# Fitting an antibody to a nitrogen assimilation regulatory protein

The starting design is an antibody Fv: VH: EVQLVESGGGLVQPGGSLRLSCAASGFSLSLYEMHWVRQAPGKGLEWVGWIFFYNGYTDYADSVKGRFTISADTSKNTAYLQMNSLRAEDTAVYYCARLPPRRDYWGQGTLVTVSS VL: DIQMTQSPSSLSASVGDRVTITCRASQDIDDVVAWYQQKPGKAPKLLIYSADKLKSGVPSRFSGSGSGTDFTLTISSLQPEDFATYYCQQEYEDSSTFGQGTKVEIK

Its target is a nitrogen assimilation regulatory protein from Fundidesulfovibrio, possibly just one domain: MATAASNPPTVILADRNRHIRELLAREFAREGYAVKGCGLGREAALLAAAEGDILVVDGELPDMDAGRVVSEVRRVRPGLPVAVYAHEEDEARPCLGQPMVFYVPKRDDPAGLVKAVLEALRARPTGPAG

The two are predicted to dock like this:
Amino acid sequence: MATAASNPPTVILADRNRHIRELLAREFAREGYAVKGCGLGREAALLAAAEGDILVVDGELPDMDAGRVVSEVRRVRPGLPVAVYAHEEDEARPCLGQPMVFYVPKRDDPAGLVKAVLEALRARPTGPAG
Amino acid sequence: EVQLVESGGGLVQPGGSLRLSCAASGFSLSLYEMHWVRQAPGKGLEWVGWIFFYNGYTDYADSVKGRFTISADTSKNTAYLQMNSLRAEDTAVYYCARLPPRRDYWGQGTLVTVSS
Amino acid sequence: DIQMTQSPSSLSASVGDRVTITCRASQDIDDVVAWYQQKPGKAPKLLIYSADKLKSGVPSRFSGSGSGTDFTLTISSLQPEDFATYYCQQEYEDSSTFGQGTKVEIK
């Protein structure tokens, strides 16, 4: 970039499977995003409460459902965008009534998720001073 | 509705090979994990391995590593277990399963018998 | 691989009894443990996930507890349909393992 560099947007990525986390991290890195990954919902809630520009959460984490992760993050960060990445929309349905929460279907490849994250981050307000 | 159906079991001699199939319906395999689990007659469950279909990542139990290979054909929505260098202790009912943390989907099982 | 050691391997019990089955992991696996029930000739069925969470539709007489390395499945009042074999399972790492099973038999 010809302008002053800014920190890349950070995706907090929660999925139980290390290989899925590594796959998605590579896809986001190609688009210039930083990724902080975790395998448990309690870890996701802690990370996303403290940092990150968007939370991508698997619909079925081993220790808690996505709705609970979202609820815990929303207590501290009510404006954080959340993508619930799941095979079926009903896995995300308990949280879809909240603002800035959306469902992204797991399909044949992760391109849909990357596109949805890009769109969510572009639509985000830049802050009250902006 | 999610359904899993195993096939390809049968009698095989020690040292032989056999390929099992797991036909899936009610979901696309692409970003799913699929497990193979076996149970020898009168014995407990033993996890065999799994595959993440998108990139072909697999992992296996030590007891089968190097002899068994899990693969998939996403155009047929089917997973496979290729079993080589079979031994008598590989005799078991083989299940394919989708095991998300809060749910379980199992096939009916297919019997593999390894004997002379 | 993480070893999961169940005890007892079998037990005899009467209808109405309280039954306790234990499972020990060879390393700390947090609470990433499931419990399954299996009847002869059938595939296993999930009862408990995340050590203490009851799967939808499972009777409340089943409960789970534990974290770290020691886990317990309890049936508070055994029913005739509960005579089966029970397995613990971990999915903490990339691989998974089952305990060797506990057969609950009618006394």
């Amino acid at each position: 970039m010809a302008t002053a560099a800014s920190n890349p947007p950070t995706v907090i990525l929660a999925d139980r499977n290390r290989h899925i986390r590594e796959l998605l991290a590579r896809e986001f890195a190609r688009e210039g995003y930083a990724v902080k990954g975790c395998g448990l919902g309690r870890e996701a809630a802690l990370l996303a409460a403290a940092e990150g520009d968007i939370l991508v959460v698997d619909g079925e984490l081993p220790d808690m459902d996505a709705g609970r992760v979202v609820s815990e993050v929303r207590r501290v960060r009510p404006g954080l965008p959340v993508a619930v990445y799941a095979h079926e929309e009903d896995e995300a349905r308990p949280c879809l009534g909240q603002p800035m929460v959306f469902y992204v279907p797991k399909r044949d490849d992760p391109a849909g998720l990357v596109k949805a994250v890009l769109e969510a981050l572009r639509a985000r307000p830049t802050g009250p001073a902006g | 509705e999610v359904q899993l159906v195993e096939s390809g079991g049968g009698l095989v001699q020690p040292g032989g090979s056999l390929r099992l199939s797991c036909a899936a319906s009610g979901f696309s395999l692409s970003l799913y994990e699929m497990h193979w689990v076996r149970q020898a007659p009168g014995k407990g469950l033993e996890w065999v391995g799994w595959i993440f279909f998108y990139n072909g990542y697999t992992d296996y139990a030590d007891s089968v590593k190097g002899r068994f290979t899990i693969s998939a054909d996403t155009s047929k929505n089917t997973a496979y277990l290729q079993m080589n260098s079979l031994r008598a202790e590989d005799t078991a009912v083989y299940y394919c399963a989708r095991l998300p943390p809060r749910r379980d989907y199992w096939g009916q099982g297919t019997l593999v018998t390894v004997s002379s | 691989d993480i070893q999961m050691t169940q005890s007892p391997s079998s037990l005899s019990a009467s209808v109405g009894d309280r039954v306790t089955i234990t499972c020990r992991a060879s390393q700390d696996i947090d609470d990433v443990v499931a419990w399954y029930q299996q009847k002869p000739g059938k595939a296993p069925k999930l009862l408990i996930y995340s050590a203490d969470k009851l799967k939808s539709g499972v009777p409340s007489r089943f409960s789970g507890s534990g974290s770290g390395t020691d886990f317990t499945l309890t049936i508070s009042s055994l029913q005739p349909e509960d005579f089966a074999t029970y397995y613990c399972q971990q999915e903490y790492e990339d691989s998974s393992t089952f305990g060797q099973g506990t057969k609950v038999e009618i006394k």

The heavy chain's CDR-H1 and H2 loops cover target H19, I20 and L23, on a helix, and the loop around D108. CDR-H3 meets target E60, while light-chain aspartates pair with target R18 and R42. Numbering is sequential along each chain. All structures and binding effects here are predicted by computer, not measured in a laboratory.

## 1. Heavy 31 and 32

Q: What do heavy L31→M and Y32→R do in CDR-H1?

A: They are predicted to boost binding, and this variant becomes the current lead. Leucine touched target K106 and R107. Flexible methionine keeps K106, reaches target I20, L23 and Y85, and hydrogen-bonds through its backbone to H87. Arginine, like tyrosine, rests against target H87. Better nonpolar contact may help, but neither edit is tested alone.

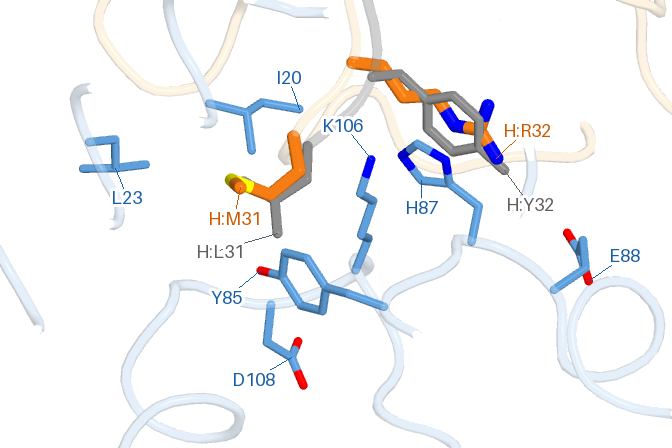
Heavy L31→M and Y32→R, with old side chains gray, new ones orange, and target residues, including I20, Y85 and H87, blue. Only one of the repeated predictions is pictured each time, with dashes for its possible hydrogen bonds; the description keeps to bonds found in a majority of the models.

## 2. Heavy 52

Q: How does heavy F52→T fare in CDR-H2?

A: It scores far below the current lead. The phenyl ring lay against target H19 and I20, a surface that small, polar threonine probably cannot cover. The variant has no reliable modelled placement to confirm this.

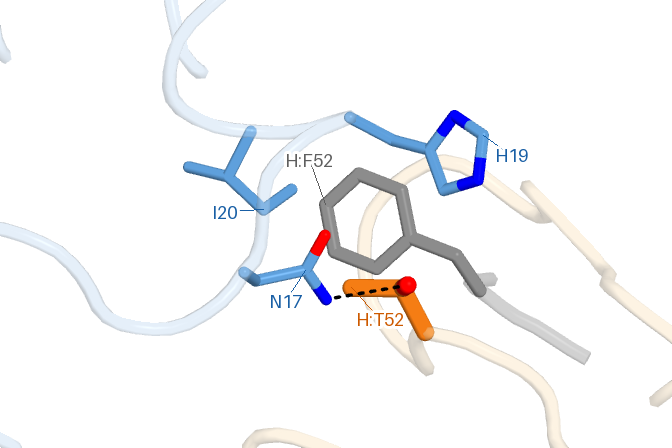
Heavy F52→T beside target N17, H19 and I20.

## 3. Heavy 32

Q: What follows from heavy R32→K, which keeps the positive charge?

A: The edit is predicted to diminish binding sharply, and the new contacts are uncertain. Arginine and the original tyrosine both offer target H87 a flat group, which lysine lacks, so shape may matter more than charge.

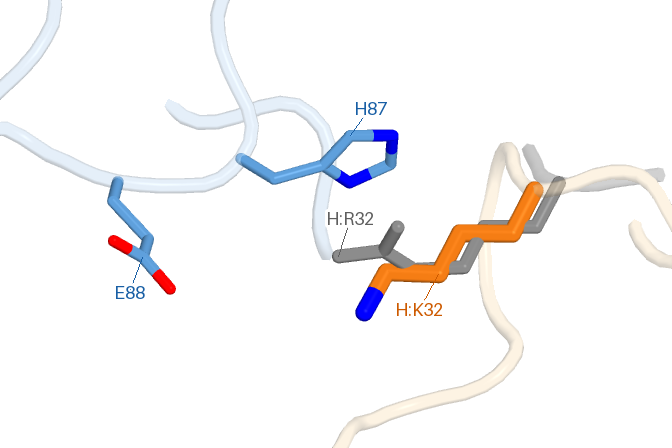
Heavy R32→K with target H87 and E88.

## 4. Light 50

Q: What about light S50→V in CDR-L2?

A: It scores about level with the current lead and is not kept. Serine's hydrogen bond to the target P62 backbone gives way to valine's contact with target D63, while heavy Y54 gains contact with target D108. These changes may cancel out.

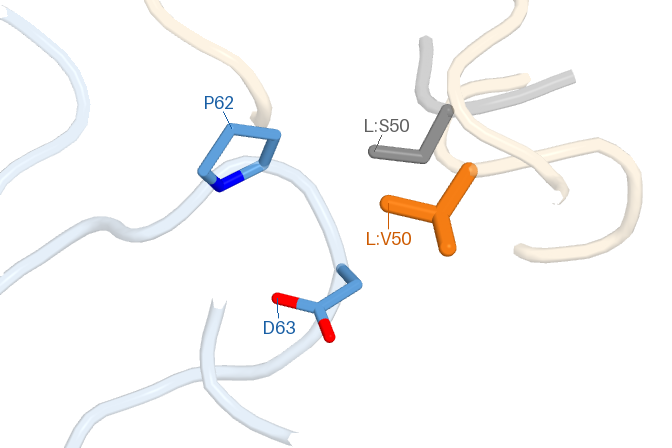
Light S50→V near target P62 and D63.

## 5. Light 31

Q: What happens when light D31→G removes a CDR-L1 side chain?

A: The edit is predicted to be helpful and joins the current lead. By this stage the aspartate only grazed target R42 and D63. Glycine makes no lasting contact, but neighbouring light D30 now meets target L40. Removing an acid near target D63, or letting the loop adjust, may explain the gain.

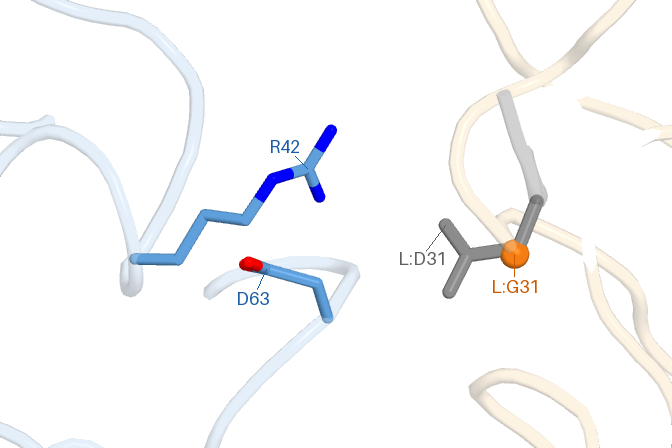
Light D31→G with target R42 and D63.

## 6. Heavy 55 and 102, light 32 and 50

Q: How do heavy N55→Y and R102→Q combine with light V32→A and S50→L?

A: The variant scores far below the current lead and cannot be placed reliably. Previously, heavy N55 hydrogen-bonded to target H19, heavy R102 lay against target E60, and both light residues met target P62. Lost polar contacts or added bulk could be responsible, but no single edit can be blamed.

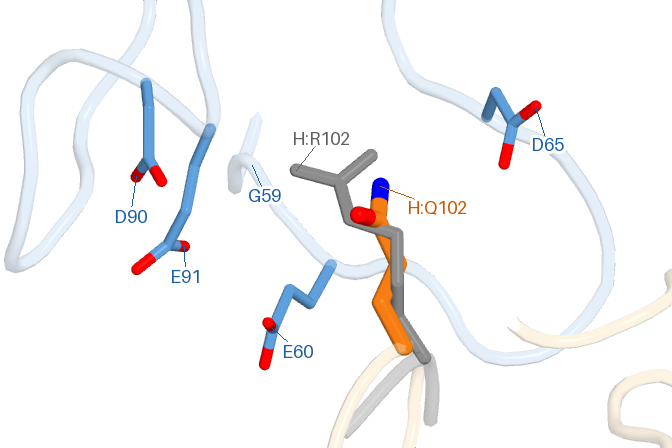
Heavy R102→Q, overlaid on the earlier design's pose, near target E60, D65 and D90.

## 7. Heavy 33, 52, 57 and 101

Q: What comes of heavy E33→L, F52→L, Y57→R and P101→E?

A: Together they are predicted to diminish binding. Heavy L33 touches target N17 without the former hydrogen bond, and heavy L52 keeps only target I20 of the ring's partners. Heavy R57 trades contact with target H19 for a salt bridge to E22. Where proline fitted against target E60, L61 and P62, glutamate puts negative charge beside E60, a plausible source of repulsion.

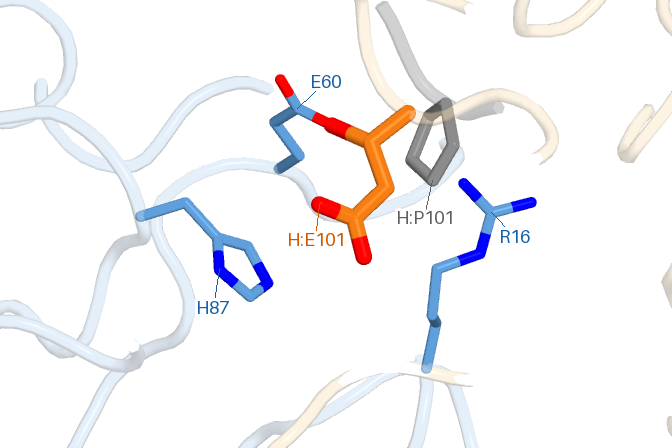
Heavy P101→E, with the old binder overlaid on the new pose, near target R16, E60 and H87.

## 8. Heavy 100 and 103, light 93 and 96

Q: What do heavy P100→R and R103→H, with light E93→S and S96→Y, do in the CDR3 loops?

A: They are predicted to boost binding, and all enter the current lead. The old residues made little contact at this stage. Heavy R100 now forms salt bridges with target D58 and E60, despite the nearby positive K106, and heavy H103 hydrogen-bonds to target E60. Target R16 gains a hydrogen bond to the light S93 backbone and contact with the light Y96 ring. Charge matching and packing may both contribute.

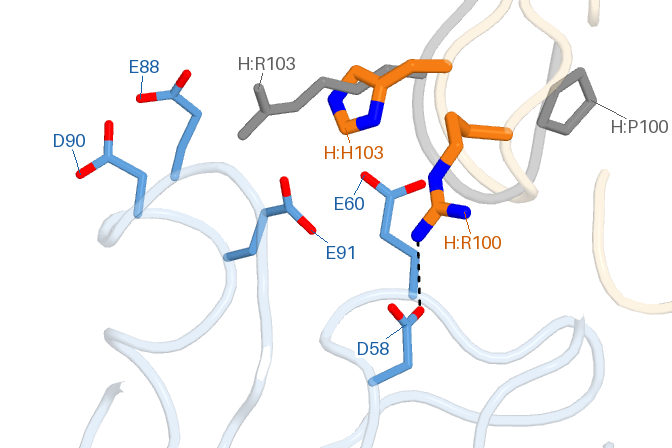
Heavy P100→R and R103→H among target D58, E60, E88, D90 and E91.

## 9. Heavy 28, 33, 54 and 57

Q: Where do heavy S28→P, E33→D, Y54→F and Y57→F leave the design?

A: It scores below the current lead. Both rings keep their partners, heavy position 28 had little contact to lose, and heavy D33 gains a hydrogen bond to target N17. These local contacts do not explain the drop, though light D94 loses its salt bridge to target R16.

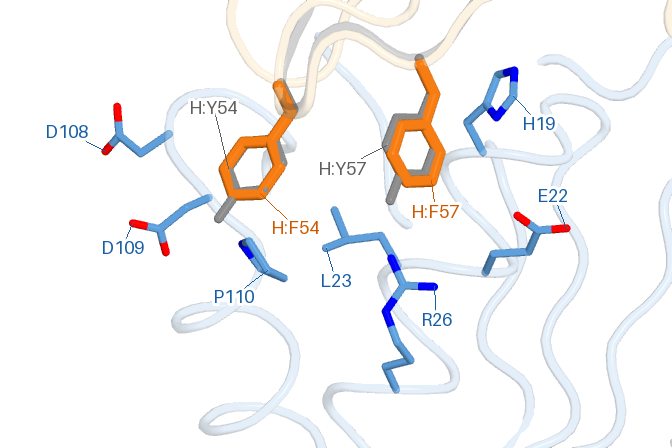
Heavy Y54→F and Y57→F with target H19, L23, D109 and P110.

## 10. Light 33

Q: How does light V33→L affect the design?

A: It is predicted to be harmless, with no clear gain, and is not kept. Neither nonpolar side chain makes lasting contact with the target from this CDR-L1 position.

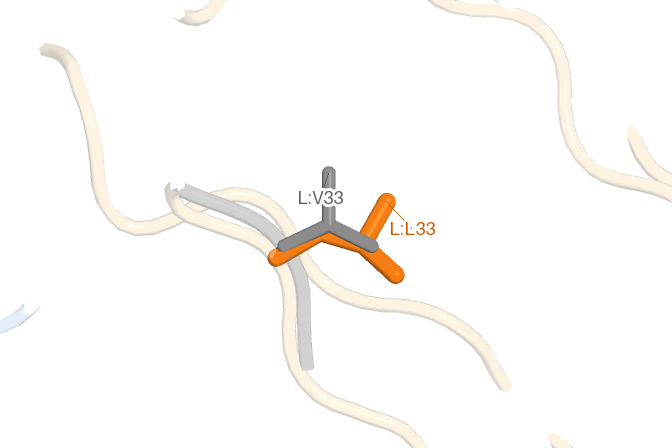
Light V33→L, with no target residue near enough to draw.

## 11. Heavy 101

Q: What does heavy P101→N change in CDR-H3?

A: Predicted binding stays about the same, and proline remains. Asparagine replaces packing along target E60, L61 and P62 with hydrogen bonds to target R16 and the L61 backbone. With contacts also shifting elsewhere, the exchange appears even.

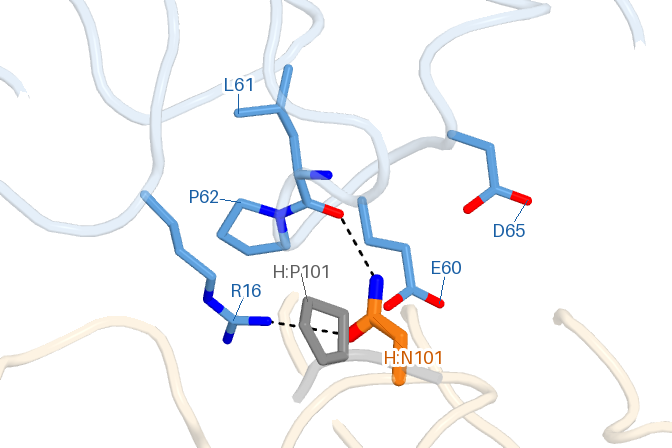
Heavy P101→N beside target R16, E60, L61 and P62.

## 12. Heavy 58 and 59

Q: What is the effect of heavy T58→I and D59→S in CDR-H2?

A: The pair is predicted to be very harmful. Threonine only brushed target H19, whereas aspartate hydrogen-bonded to it and formed a salt bridge with target R18. Neither replacement holds a contact. Losing the acid is the likelier cause, although it is not tested alone.

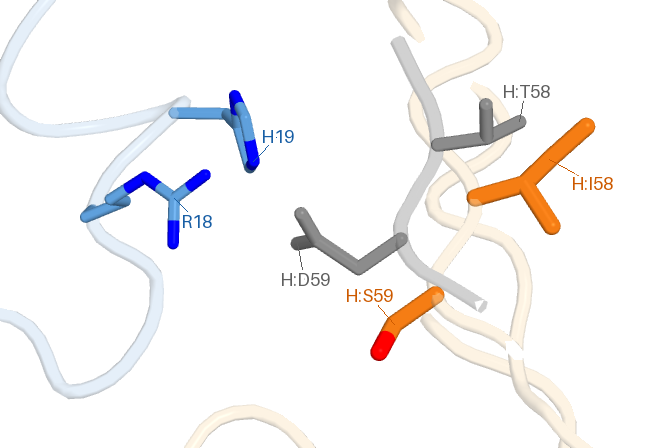
Heavy T58→I and D59→S near target R18 and H19.

## 13. Light 92 and 93

Q: How do light Y92→M and S93→A fare in CDR-L3?

A: They score below the current lead. Methionine loses the ring's contact with target L40, and the backbone hydrogen bond from light position 93 to target R16 disappears. Alanine has the same backbone groups as serine, so the loop may have shifted.

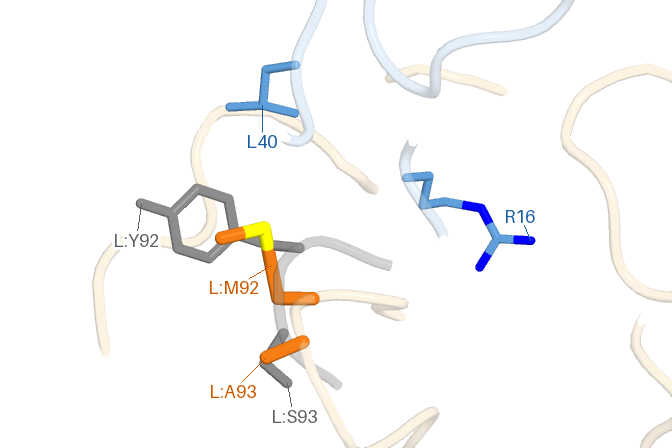
Light Y92→M and S93→A with target R16 and L40.

## 14. Light 32

Q: What does light V32→A do on its own?

A: It scores above the current lead and is kept, although it was part of the much poorer variant 6. Like valine, alanine touches target P62. Heavy E33 gains a hydrogen bond to target N17, heavy S30 switches from the backbone of target D108 to its side chain, and heavy P101 loses target L61 and P62. The smaller side chain may let the antibody settle differently.

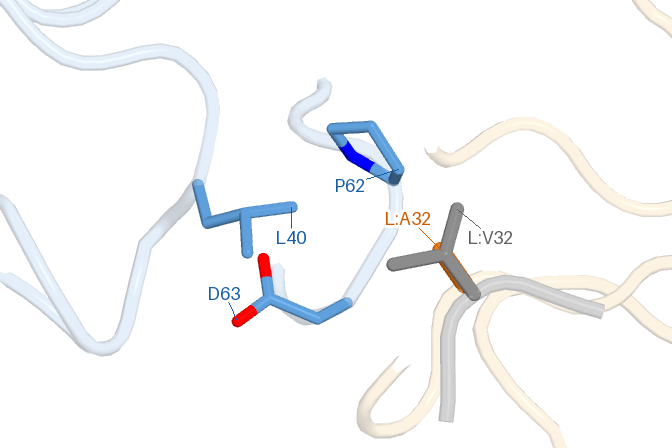
Light V32→A beside target L40, P62 and D63.

## 15. Heavy 30 and 33, light 50 and 96

Q: What results from heavy S30→D and E33→Y with light S50→M and Y96→F?

A: They are predicted to diminish binding greatly. Each removes a hydrogen bond, respectively to target D108, N17, the P62 backbone and R16. Heavy D30 also sets an acid against target D108. Light M50 spreads along target D63, M64 and D65, and light F96 still touches target R16, but this apparently cannot compensate.

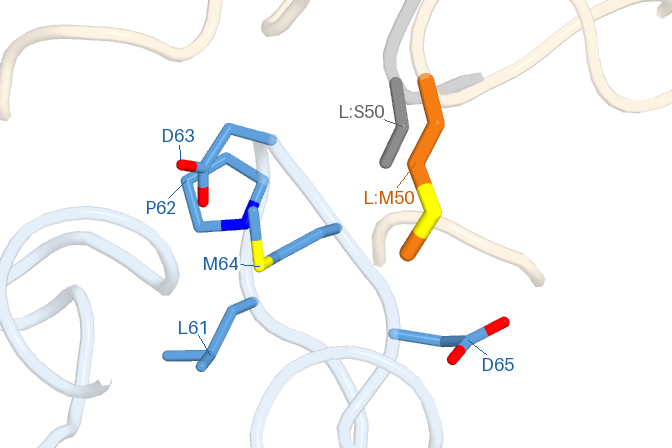
Light S50→M along target L61 through D65.

## What this target wants

The best design is variant 14, which scores far above the start and has a confidently modelled interface: VH: EVQLVESGGGLVQPGGSLRLSCAASGFSLSMREMHWVRQAPGKGLEWVGWIFFYNGYTDYADSVKGRFTISADTSKNTAYLQMNSLRAEDTAVYYCARLRPRHDYWGQGTLVTVSS VL: DIQMTQSPSSLSASVGDRVTITCRASQDIDGAVAWYQQKPGKAPKLLIYSADKLKSGVPSRFSGSGSGTDFTLTISSLQPEDFATYYCQQEYSDSYTFGQGTKVEIK

It carries heavy L31→M, Y32→R, P100→R and R103→H, with light D31→G, V32→A, E93→S and S96→Y.

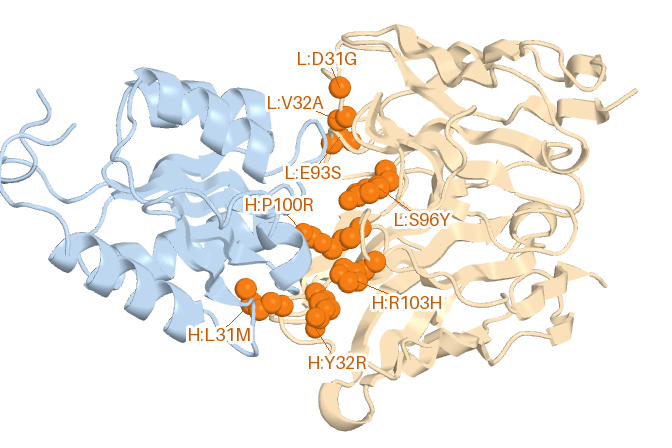
The final complex, with the target pale blue, the binder pale orange and changed side chains as orange spheres.

The predictions favor sizeable nonpolar or aromatic side chains at heavy 31, 52 and 54, against the target helix bearing I20 and L23. They favor arginine at heavy 32, beside target H87 and E88, and at heavy 100, facing target D58, E60 and E91. Target R16 and R18 suit acids at light 94 and heavy 59, supported by tyrosine at light 96. Light Y92 covers target L40, heavy S30 and E33 supply hydrogen bonds, and small residues suit light 31 and 32. Many of these preferences rest on grouped edits.

The predictions argue most directly against threonine at heavy 52 and lysine at heavy 32. More tentatively, they disfavor removing the acid at heavy 59, placing acids beside target E60 or D108, and giving up several hydrogen bonds at once.